The target is a bacterial Fe2OG dioxygenase domain-containing protein.

Target sequence: MHQISNCVYAHDDLLQWDIPTKRLPNPYHDFPYMLIKGVLTPQECRVITSFVCDAKEHHTASLRGGDVDVQVRKTDIYTLPREYISLYETRFDALRQKIESFFSLSLTRSTPLQVLGYNEGAFYLKHADDSSELRDHEGNTAGYVCVAPSRKLSTVLFANDAFEGGELLFNYLCDEQAHPIKIQPKAGDMLVFLSNPYFAHEVLPVTKGFRLSLVAWHDALI

Starting binder sequence: STTYILNVPSPNGDITPVEITIDDGKVTVELVQEDPSVELLEPEVLEQVEGEDTTEIELKLPVAFLDEDGEEVEIQIPIKNLTES

Predicted structure:
Amino acid sequence: MHQISNCVYAHDDLLQWDIPTKRLPNPYHDFPYMLIKGVLTPQECRVITSFVCDAKEHHTASLRGGDVDVQVRKTDIYTLPREYISLYETRFDALRQKIESFFSLSLTRSTPLQVLGYNEGAFYLKHADDSSELRDHEGNTAGYVCVAPSRKLSTVLFANDAFEGGELLFNYLCDEQAHPIKIQPKAGDMLVFLSNPYFAHEVLPVTKGFRLSLVAWHDALI
Amino acid sequence: STTYILNVPSPNGDITPVEITIDDGKVTVELVQEDPSVELLEPEVLEQVEGEDTTEIELKLPVAFLDEDGEEVEIQIPIKNLTES
Repeated sequence: MHQISNCVYAHDDLLQWDIPTKRLPNPYHDFPYMLIKGVLTPQECRVITSFVCDAKEHHTASLRGGDVDVQVRKTDIYTLPREYISLYETRFDALRQKIESFFSLSLTRSTPLQVLGYNEGAFYLKHADDSSELRDHEGNTAGYVCVAPSRKLSTVLFANDAFEGGELLFNYLCDEQAHPIKIQPKAGDMLVFLSNPYFAHEVLPVTKGFRLSLVAWHDALI
Repeated sequence: STTYILNVPSPNGDITPVEITIDDGKVTVELVQEDPSVELLEPEVLEQVEGEDTTEIELKLPVAFLDEDGEEVEIQIPIKNLTES
């Protein structure tokens, strides 16, 4: 493993792959990502989660069938009222300069906010947000193929935390003791990381309850 | 022959595995599982470099996804450094 920040190391596997979008933040930071606490209040999180749960109850009857047998569980995509989208946008805009300073970039275009729900048993396999994983016939990762080279930054706002499992695991990042870097969701917190394969991640199975996150991807000038 | 699996994120956040086979320099692509919402288009070989014991291939793979409304979204996947030895 090789050190990429004060507290975080990366797997040496990354060194053997051609990663044309490779970029790391300031190596003297404690962490190569931001975990911004309390971007939404607990009440704001409850309001948003309740809206989605009401919509989910109407939608669930049409989604039954075979979900346990799929290799990758489908996340459900929801819509939010404009009021909640505007709330998110206002809070994100207030953080823009802090985020730009941390990663030494200027944000330009953002995707529309994606509202992702994970039912019990749901997970998301290892992926990088700007690239597709290439595996050889033995199932080993042969590398990553960049599919969205302009996508520089990923933001994940956790809208609830009353569930079990559903941690975000950075598959190639560990601490000094080689323990994997795992992010435990807390309602209102925002995780911000670069979209290249150094920050490949998975969502571990939700073993109980429902996990809701608000996700966006961002282009940037460097 | 040499086989690779490319894990393609679809617009709805699912991962779609695609099998890429290189057999005597010929490239074929195929879904690991049938999925009516996904269409693989003809891959374009951009470059093929013959070494003594290896062949390196660069290709472009168009993948079309159908959303719930039947609207097609197409992405172009540039794949470099595929080898057959």

All structures and binding effects described here are computed, not measured.

Trial 1 applies L6I, D14N, I15M and L82N to the starting binder, the first reference. Binder L6 contacts target S132, L134 and V145, D14 target K74, I15 target Y124 and L125, and L82 target L134. Were the binder to take on these swaps, the predicted result would be a large loss of binding. The variant cannot be placed reliably, so contacts offer no explanation.

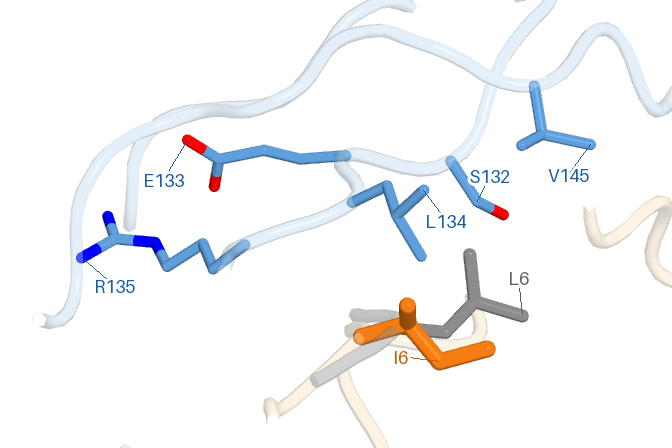
L6I overlaid on the reference pose near target S132, L134 and V145, with the old side chain gray, the new one orange and target residues blue. Throughout, dashed lines are the polar contacts of just the one model drawn; the text follows the consensus of the predictions, so the two can differ.

Trial 2 makes Y4L, P9I and E68R. Binder Y4 rests on target L134 and A142, P9 meets target S132, and E68 has no stable contact. As far as predicted binding goes, the set is highly beneficial, and it becomes the reference. I9 lies against target H127, D129 and S131, and its backbone hydrogen-bonds to S132. L4 contacts target L134 and D136, while R68 grazes target I77. The pose shifts, adding backbone hydrogen bonds from binder P11 to target R151 and from N12 to target R73 and Q114. Replacing proline frees a backbone amide and probably helps the strand fit, although no swap is isolated.

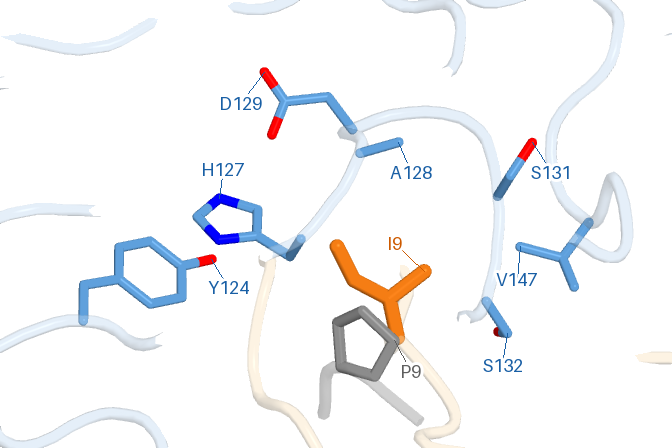
P9I beside target H127, D129, S131 and S132.

Trial 3 makes I5E, N7F, I15V and I77F. Binder I5 and N7 pair with the backbone of target R135 and E133, I15 contacts target V72, Y124 and H127, and I77 target V145 and V147. With these swaps in place, predicted binding falls sharply. No dependable pose emerges, leaving the cause unresolved.

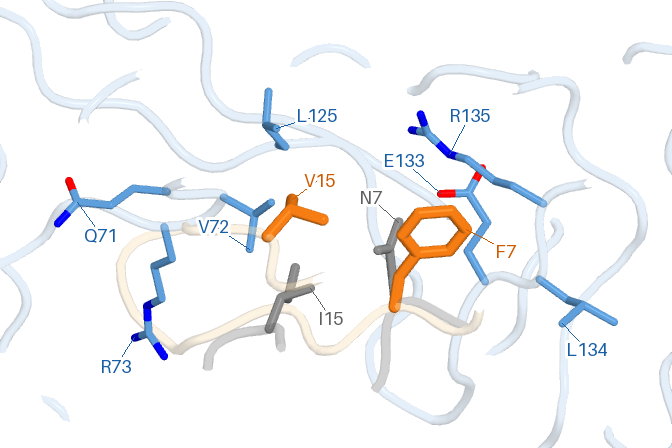
N7F and I15V overlaid on the reference pose near target V72, E133 and R135.

Trial 4 combines I9L and K80L with the reversions L4Y and R68E. Binder I9 contacts target H127, D129, S131 and S132, L4 target L134 and D136, and R68 marginally target I77; K80 has no stable partner. Were the binder to adopt these swaps, the predicted result would be improved binding, so this design becomes the reference. L9 keeps the S132 hydrogen bond and trades target H127 for V147, Y4 retains its neighbours, and E68 disengages. Binder L80 reaches target V145, and I75 and P78 replace I77 and I79 along target V145 to V147. Better coverage of this nonpolar patch plausibly explains the gain.

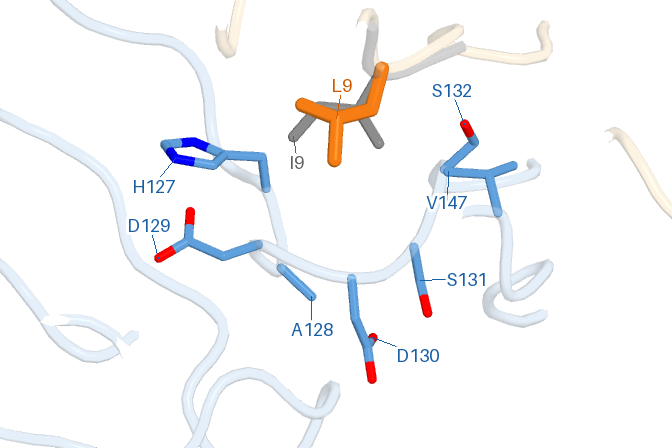
I9L beside target D129, S131, S132 and V147.

Trial 5 makes Y4W, G13I, T16W and Q76V. Binder Y4 contacts target L134 and D136, the G13 backbone bonds to target Y124, Q76 skims target C146 and V147, and T16 has no stable contact. As far as modelled binding goes, the set is detrimental. I13 adds contacts with target D129, R151 and W217, and W16 with target R64, but binder N12 loses its bond to target Q114. Bulk at position 13 may disturb the adjoining loop.

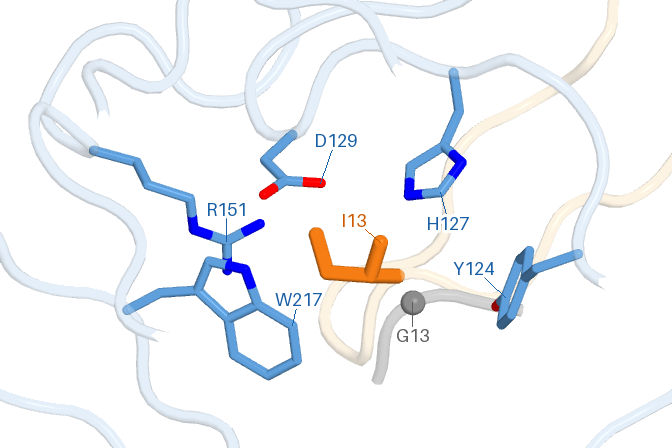
G13I beside target Y124, D129, R151 and W217.

Trial 6 makes T2D, L9P, I77P and P78F. Binder L9 contacts target D129, S131, S132 and V147, I77 and P78 lie along target V145 to V147, and T2 is unengaged. With these swaps in place, computed binding falls steeply. F78 reaches target V147, but P9 only grazes target S132, and the shifted binder loses its bonds to target R151 and Q114. Proline probably undoes the backbone arrangement gained in trial 2.

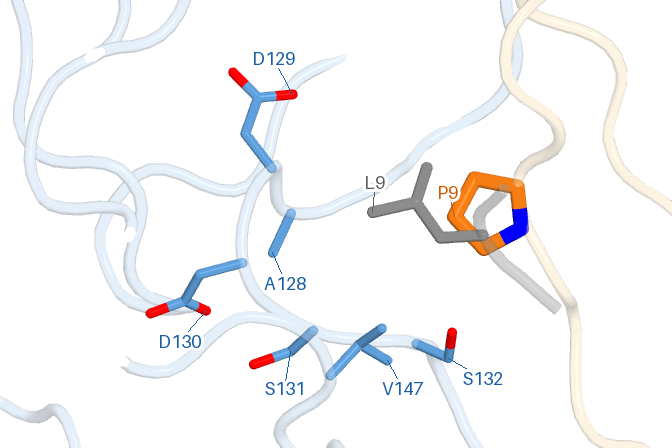
L9P beside target D129, S131, S132 and V147.

Trial 7 makes V8Q, P11E and I15D. Binder V8 brushes target S132, the P11 backbone bonds to target R151, and I15 sits against target Y124, L125 and H127. Were the binder to take these on, the expected result would be much weaker binding. Q8 gains a backbone bond to target S132 and E11 a salt bridge to target R151, yet D15 disengages and L9 loses its S132 bond as the pose shifts. A small, charged aspartate likely suits the ring and leucine surfaces poorly.

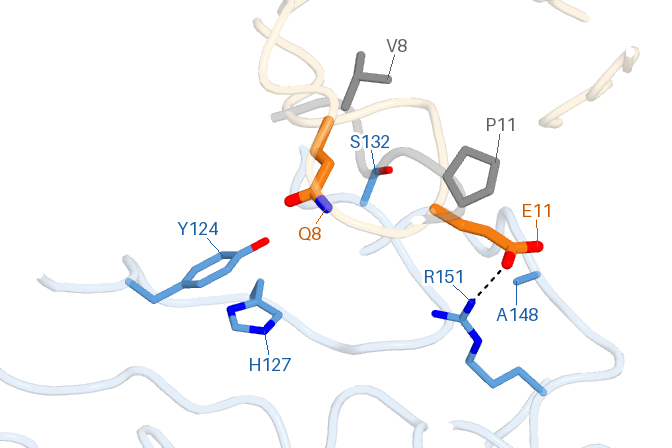
P11E and V8Q beside target S132, A148 and R151.

Trial 8 makes L9P, D14E and Q33E. Binder L9 hydrogen-bonds to target S132, while D14 lightly touches target Y124, and Q33 target V70 and V72. As far as predicted binding goes, the set is strongly detrimental. E14 gains a backbone bond to target Y124, but the pose shifts and the bonds from binder positions 9, 11 and 12 disappear. The resemblance to trial 6 points to the shared proline.

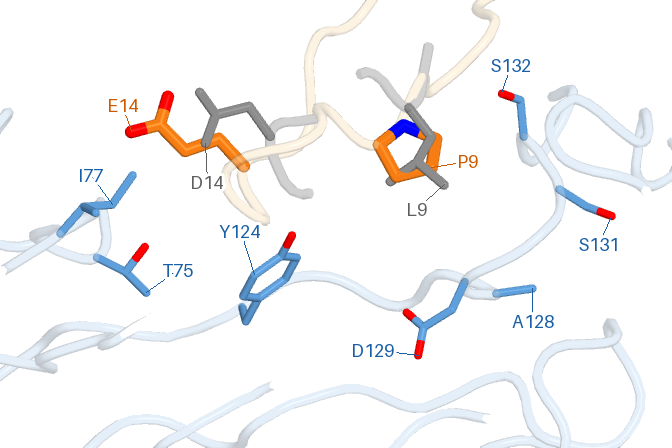
L9P and D14E beside target Y124, D129 and S132.

Trial 9 makes T2S, T3Y and L9I. Binder T2 is unengaged, T3 pairs with the backbone of target H137, and L9 contacts target D129, S131, S132 and V147. With these swaps in place, predicted binding stays about level, and the reference is kept. Y3 preserves the pairing and leans on target H137, while I9 keeps the S132 bond and meets target H127. Either branched aliphatic residue appears to fit position 9.

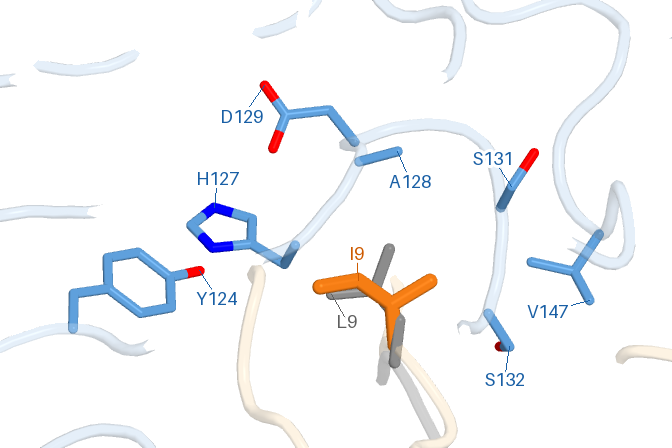
L9I beside target H127, S131 and S132.

Trial 10 makes V8N, N12L and L80H. Binder V8 grazes target S132, the N12 backbone bonds to target Q114, and L80 covers target V145. Were the binder to carry these swaps, the modelled result would be a large loss of binding. N8 bonds to target S132 through its backbone, but L12 disengages, H80 leaves target V145, and L9 slips off target D129 and S131. As in trial 7, a polar residue at position 8 may draw the strand into a poorer pose.

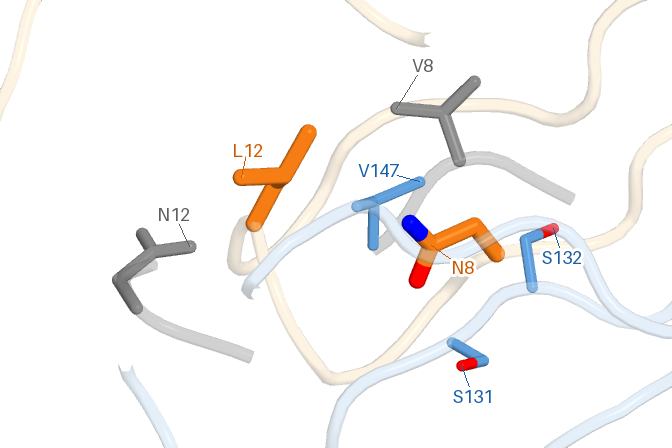
N12L and V8N near target S131, S132 and V147, with the old binder overlaid on the new pose.

Trial 11 makes Q33D, E34D, V49S and L82F. Binder Q33 skims target V70 and V72, L82 rests on target L134, and the others lack stable contacts. As far as computed binding goes, the set is detrimental. D33 meets target V70, but F82 loses target L134, and binder P78 and L80 leave target V145. Reduced nonpolar contact is a likely cause.

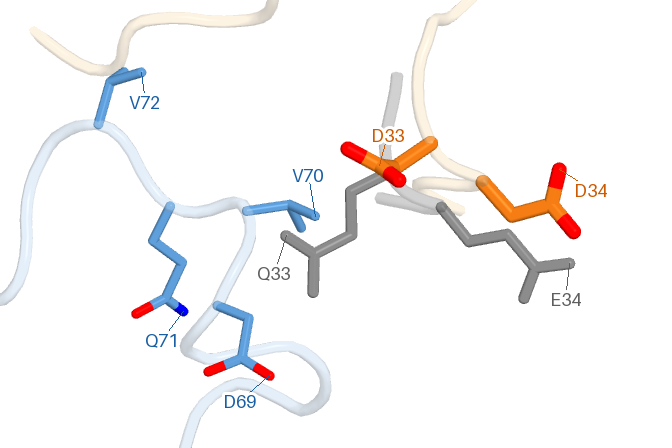
Q33D and E34D near target V70 and V72.

Trial 12 makes N7D, N12D, P36D and K60F. Binder N7 hydrogen-bonds to target S132 and E133, and N12 to target Q114; P36 and K60 are unengaged. With these swaps in place, predicted binding falls sharply. The backbone bonds survive, and D7 forms a salt bridge with target R135, but it also lies close to the negative E133. Repulsion may contribute, as may the departure of binder P78 and L80 from target V145.

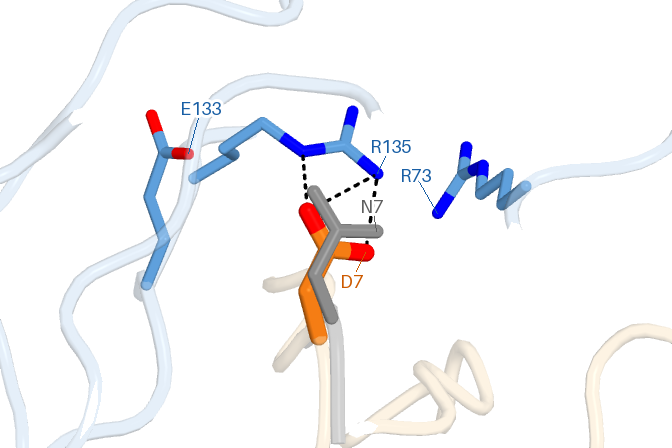
N7D beside target R73, E133 and R135.

Trial 13 makes V8P, P17E, Q33E and K60D. Binder V8 brushes target S132, and Q33 target V70 and V72; the others have no stable partner. Were the binder to adopt these swaps, the expected result would be a severe loss of binding. E17 forms a salt bridge with target R135, but binder N7 loses a hydrogen bond to target E133, and P11 its bond to target R151. Proline may distort the first strand.

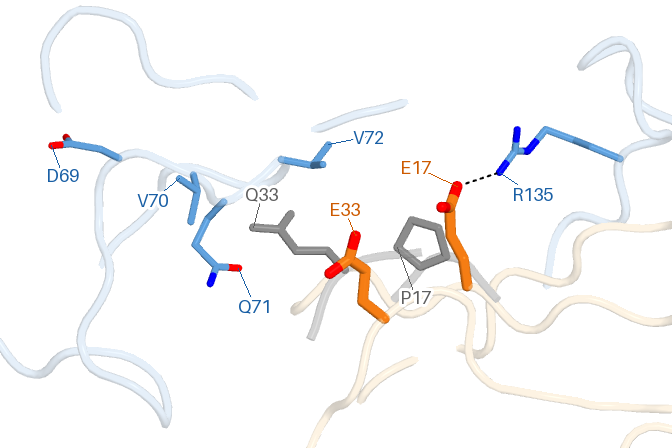
Q33E and P17E near target V70, V72 and R135.

Trial 14 makes N7R, D14Q, I15R and P78M. Binder N7 bonds to target S132 and E133, D14 grazes target Y124, I15 contacts target Y124, L125 and H127, and P78 target V145 and C146. As far as predicted binding goes, the set is highly detrimental. R7 and R15 form salt bridges with target E133 and D129 respectively, but the pose shifts, separating binder L9 from target D129 and breaking the P11 bond to target R151. The long, charged R15 may displace these contacts.

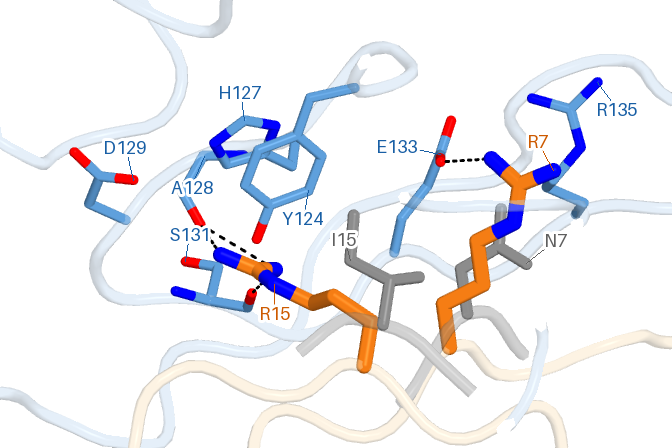
I15R and N7R beside target Y124, D129, E133 and R135.

Trial 15 makes T2S, I5L and E68K. Only binder I5 engages the target, through backbone pairing with R135. With these swaps in place, modelled binding stays roughly level, and the reference stands. L5 keeps the pairing, which presumably depends little on the choice between these similar side chains, and S2 and K68 remain unengaged.

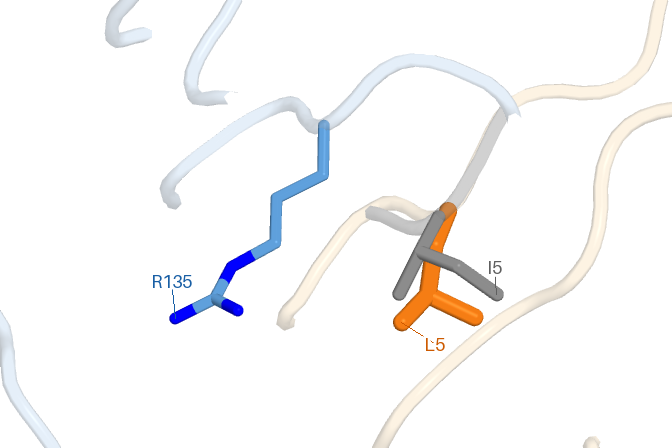
I5L beside target R135.

Trial 16 makes T2N, Q76N and P78F. Binder T2 is unengaged, Q76 skims target C146 and V147, and P78 rests on target V145 and C146. Were the binder to take these on, the predicted result would be essentially no change in binding, so they are not kept. N2 meets target H137, and F78 covers target S132, V145 and V147. These gains may be offset as binder L9 and I75 lose target V147 and P11 loses its bond to target R151.

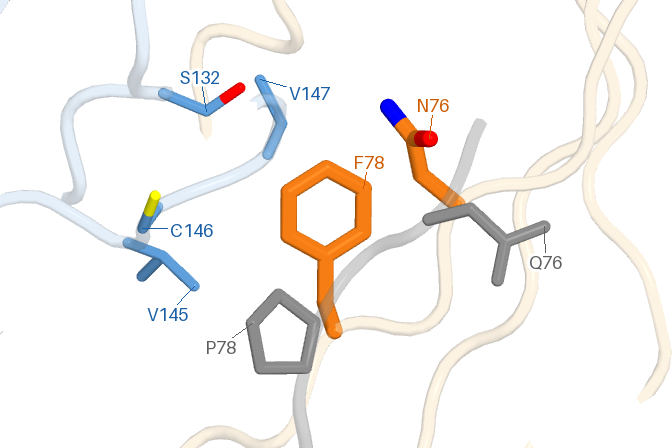
P78F and Q76N beside target S132, V145, C146 and V147.

Trial 17 makes L9F, I15K and Q76E. Binder L9 contacts target D129, S131, S132 and V147, I15 target Y124, L125 and H127, and Q76 marginally target C146 and V147. As far as computed binding goes, the set is strongly detrimental. The pose is too uncertain to interpret, so crowding by F9 and an unsuitable charge on K15 remain conjectures.

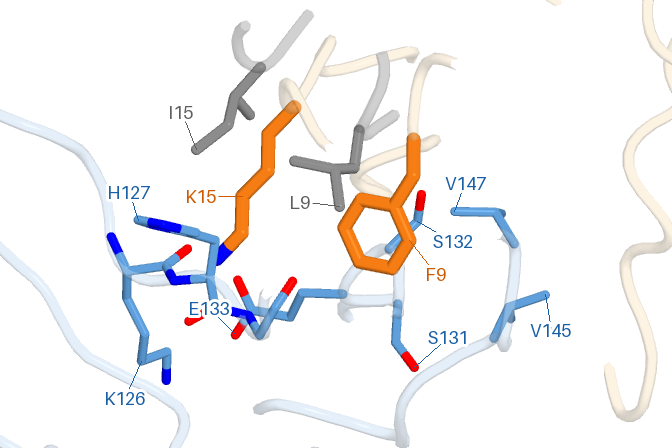
L9F and I15K overlaid on the reference pose near target H127, S131 and V147.

Trial 18 makes T3H, N7R and Q33Y. Binder T3 pairs with target H137, N7 bonds to target S132 and E133, and Q33 brushes target V70 and V72. With these swaps in place, predicted binding stays about level, and the reference is retained. H3 keeps its pairing and Y33 meets target V70. R7 forms a salt bridge with target E133 and bonds to the K126 backbone, perhaps offset by repulsion from target R135. Its tolerance here suggests that N7R alone does not explain trial 14.

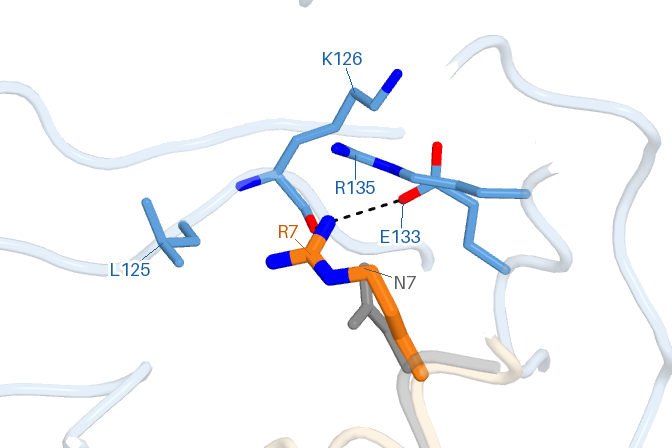
N7R beside target K126, E133 and R135.

The best design overall comes from trial 4. It differs from the start only by P9L and K80L, has a confidently modelled interface, and is predicted to bind far better.

Final binder sequence: STTYILNVLSPNGDITPVEITIDDGKVTVELVQEDPSVELLEPEVLEQVEGEDTTEIELKLPVAFLDEDGEEVEIQIPILNLTES

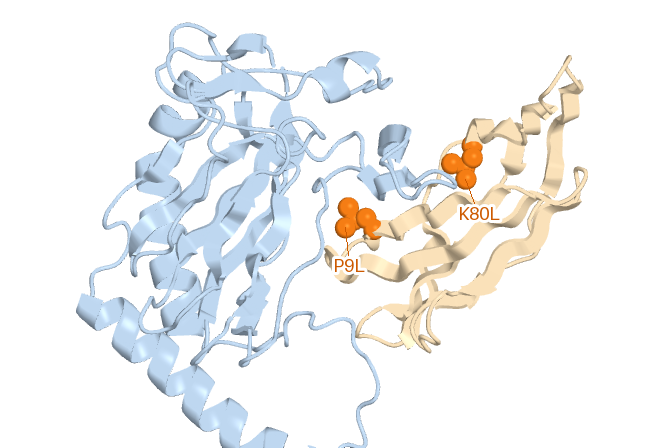
The final complex, with the target pale blue, the binder pale orange and side chains that differ from the start as orange spheres.

The predictions favor a binder strand whose positions 3, 5 and 7 pair with the backbone of target H137, R135 and E133, with Y4 and L6 against target L134. Positions 3 and 5 allow some side-chain variation, and position 7 accepts asparagine or arginine. They favor leucine or isoleucine at position 9, followed by a loop that offers backbone hydrogen bonds to target R151 and Q114, glycine at 13, and isoleucine at 15 against target Y124, L125 and H127. Nonpolar side chains at binder positions 75, 78, 80 and 82 cover target V145 to V147 and L134.

Because swaps come in groups, individual liabilities are inferred. The predictions argue against proline at binder position 9, aspartate at 7, and the tested replacements of V8 or I15, all of which accompany large predicted losses. They also disfavor new salt bridges gained at the expense of the strand's fit or the nonpolar contacts.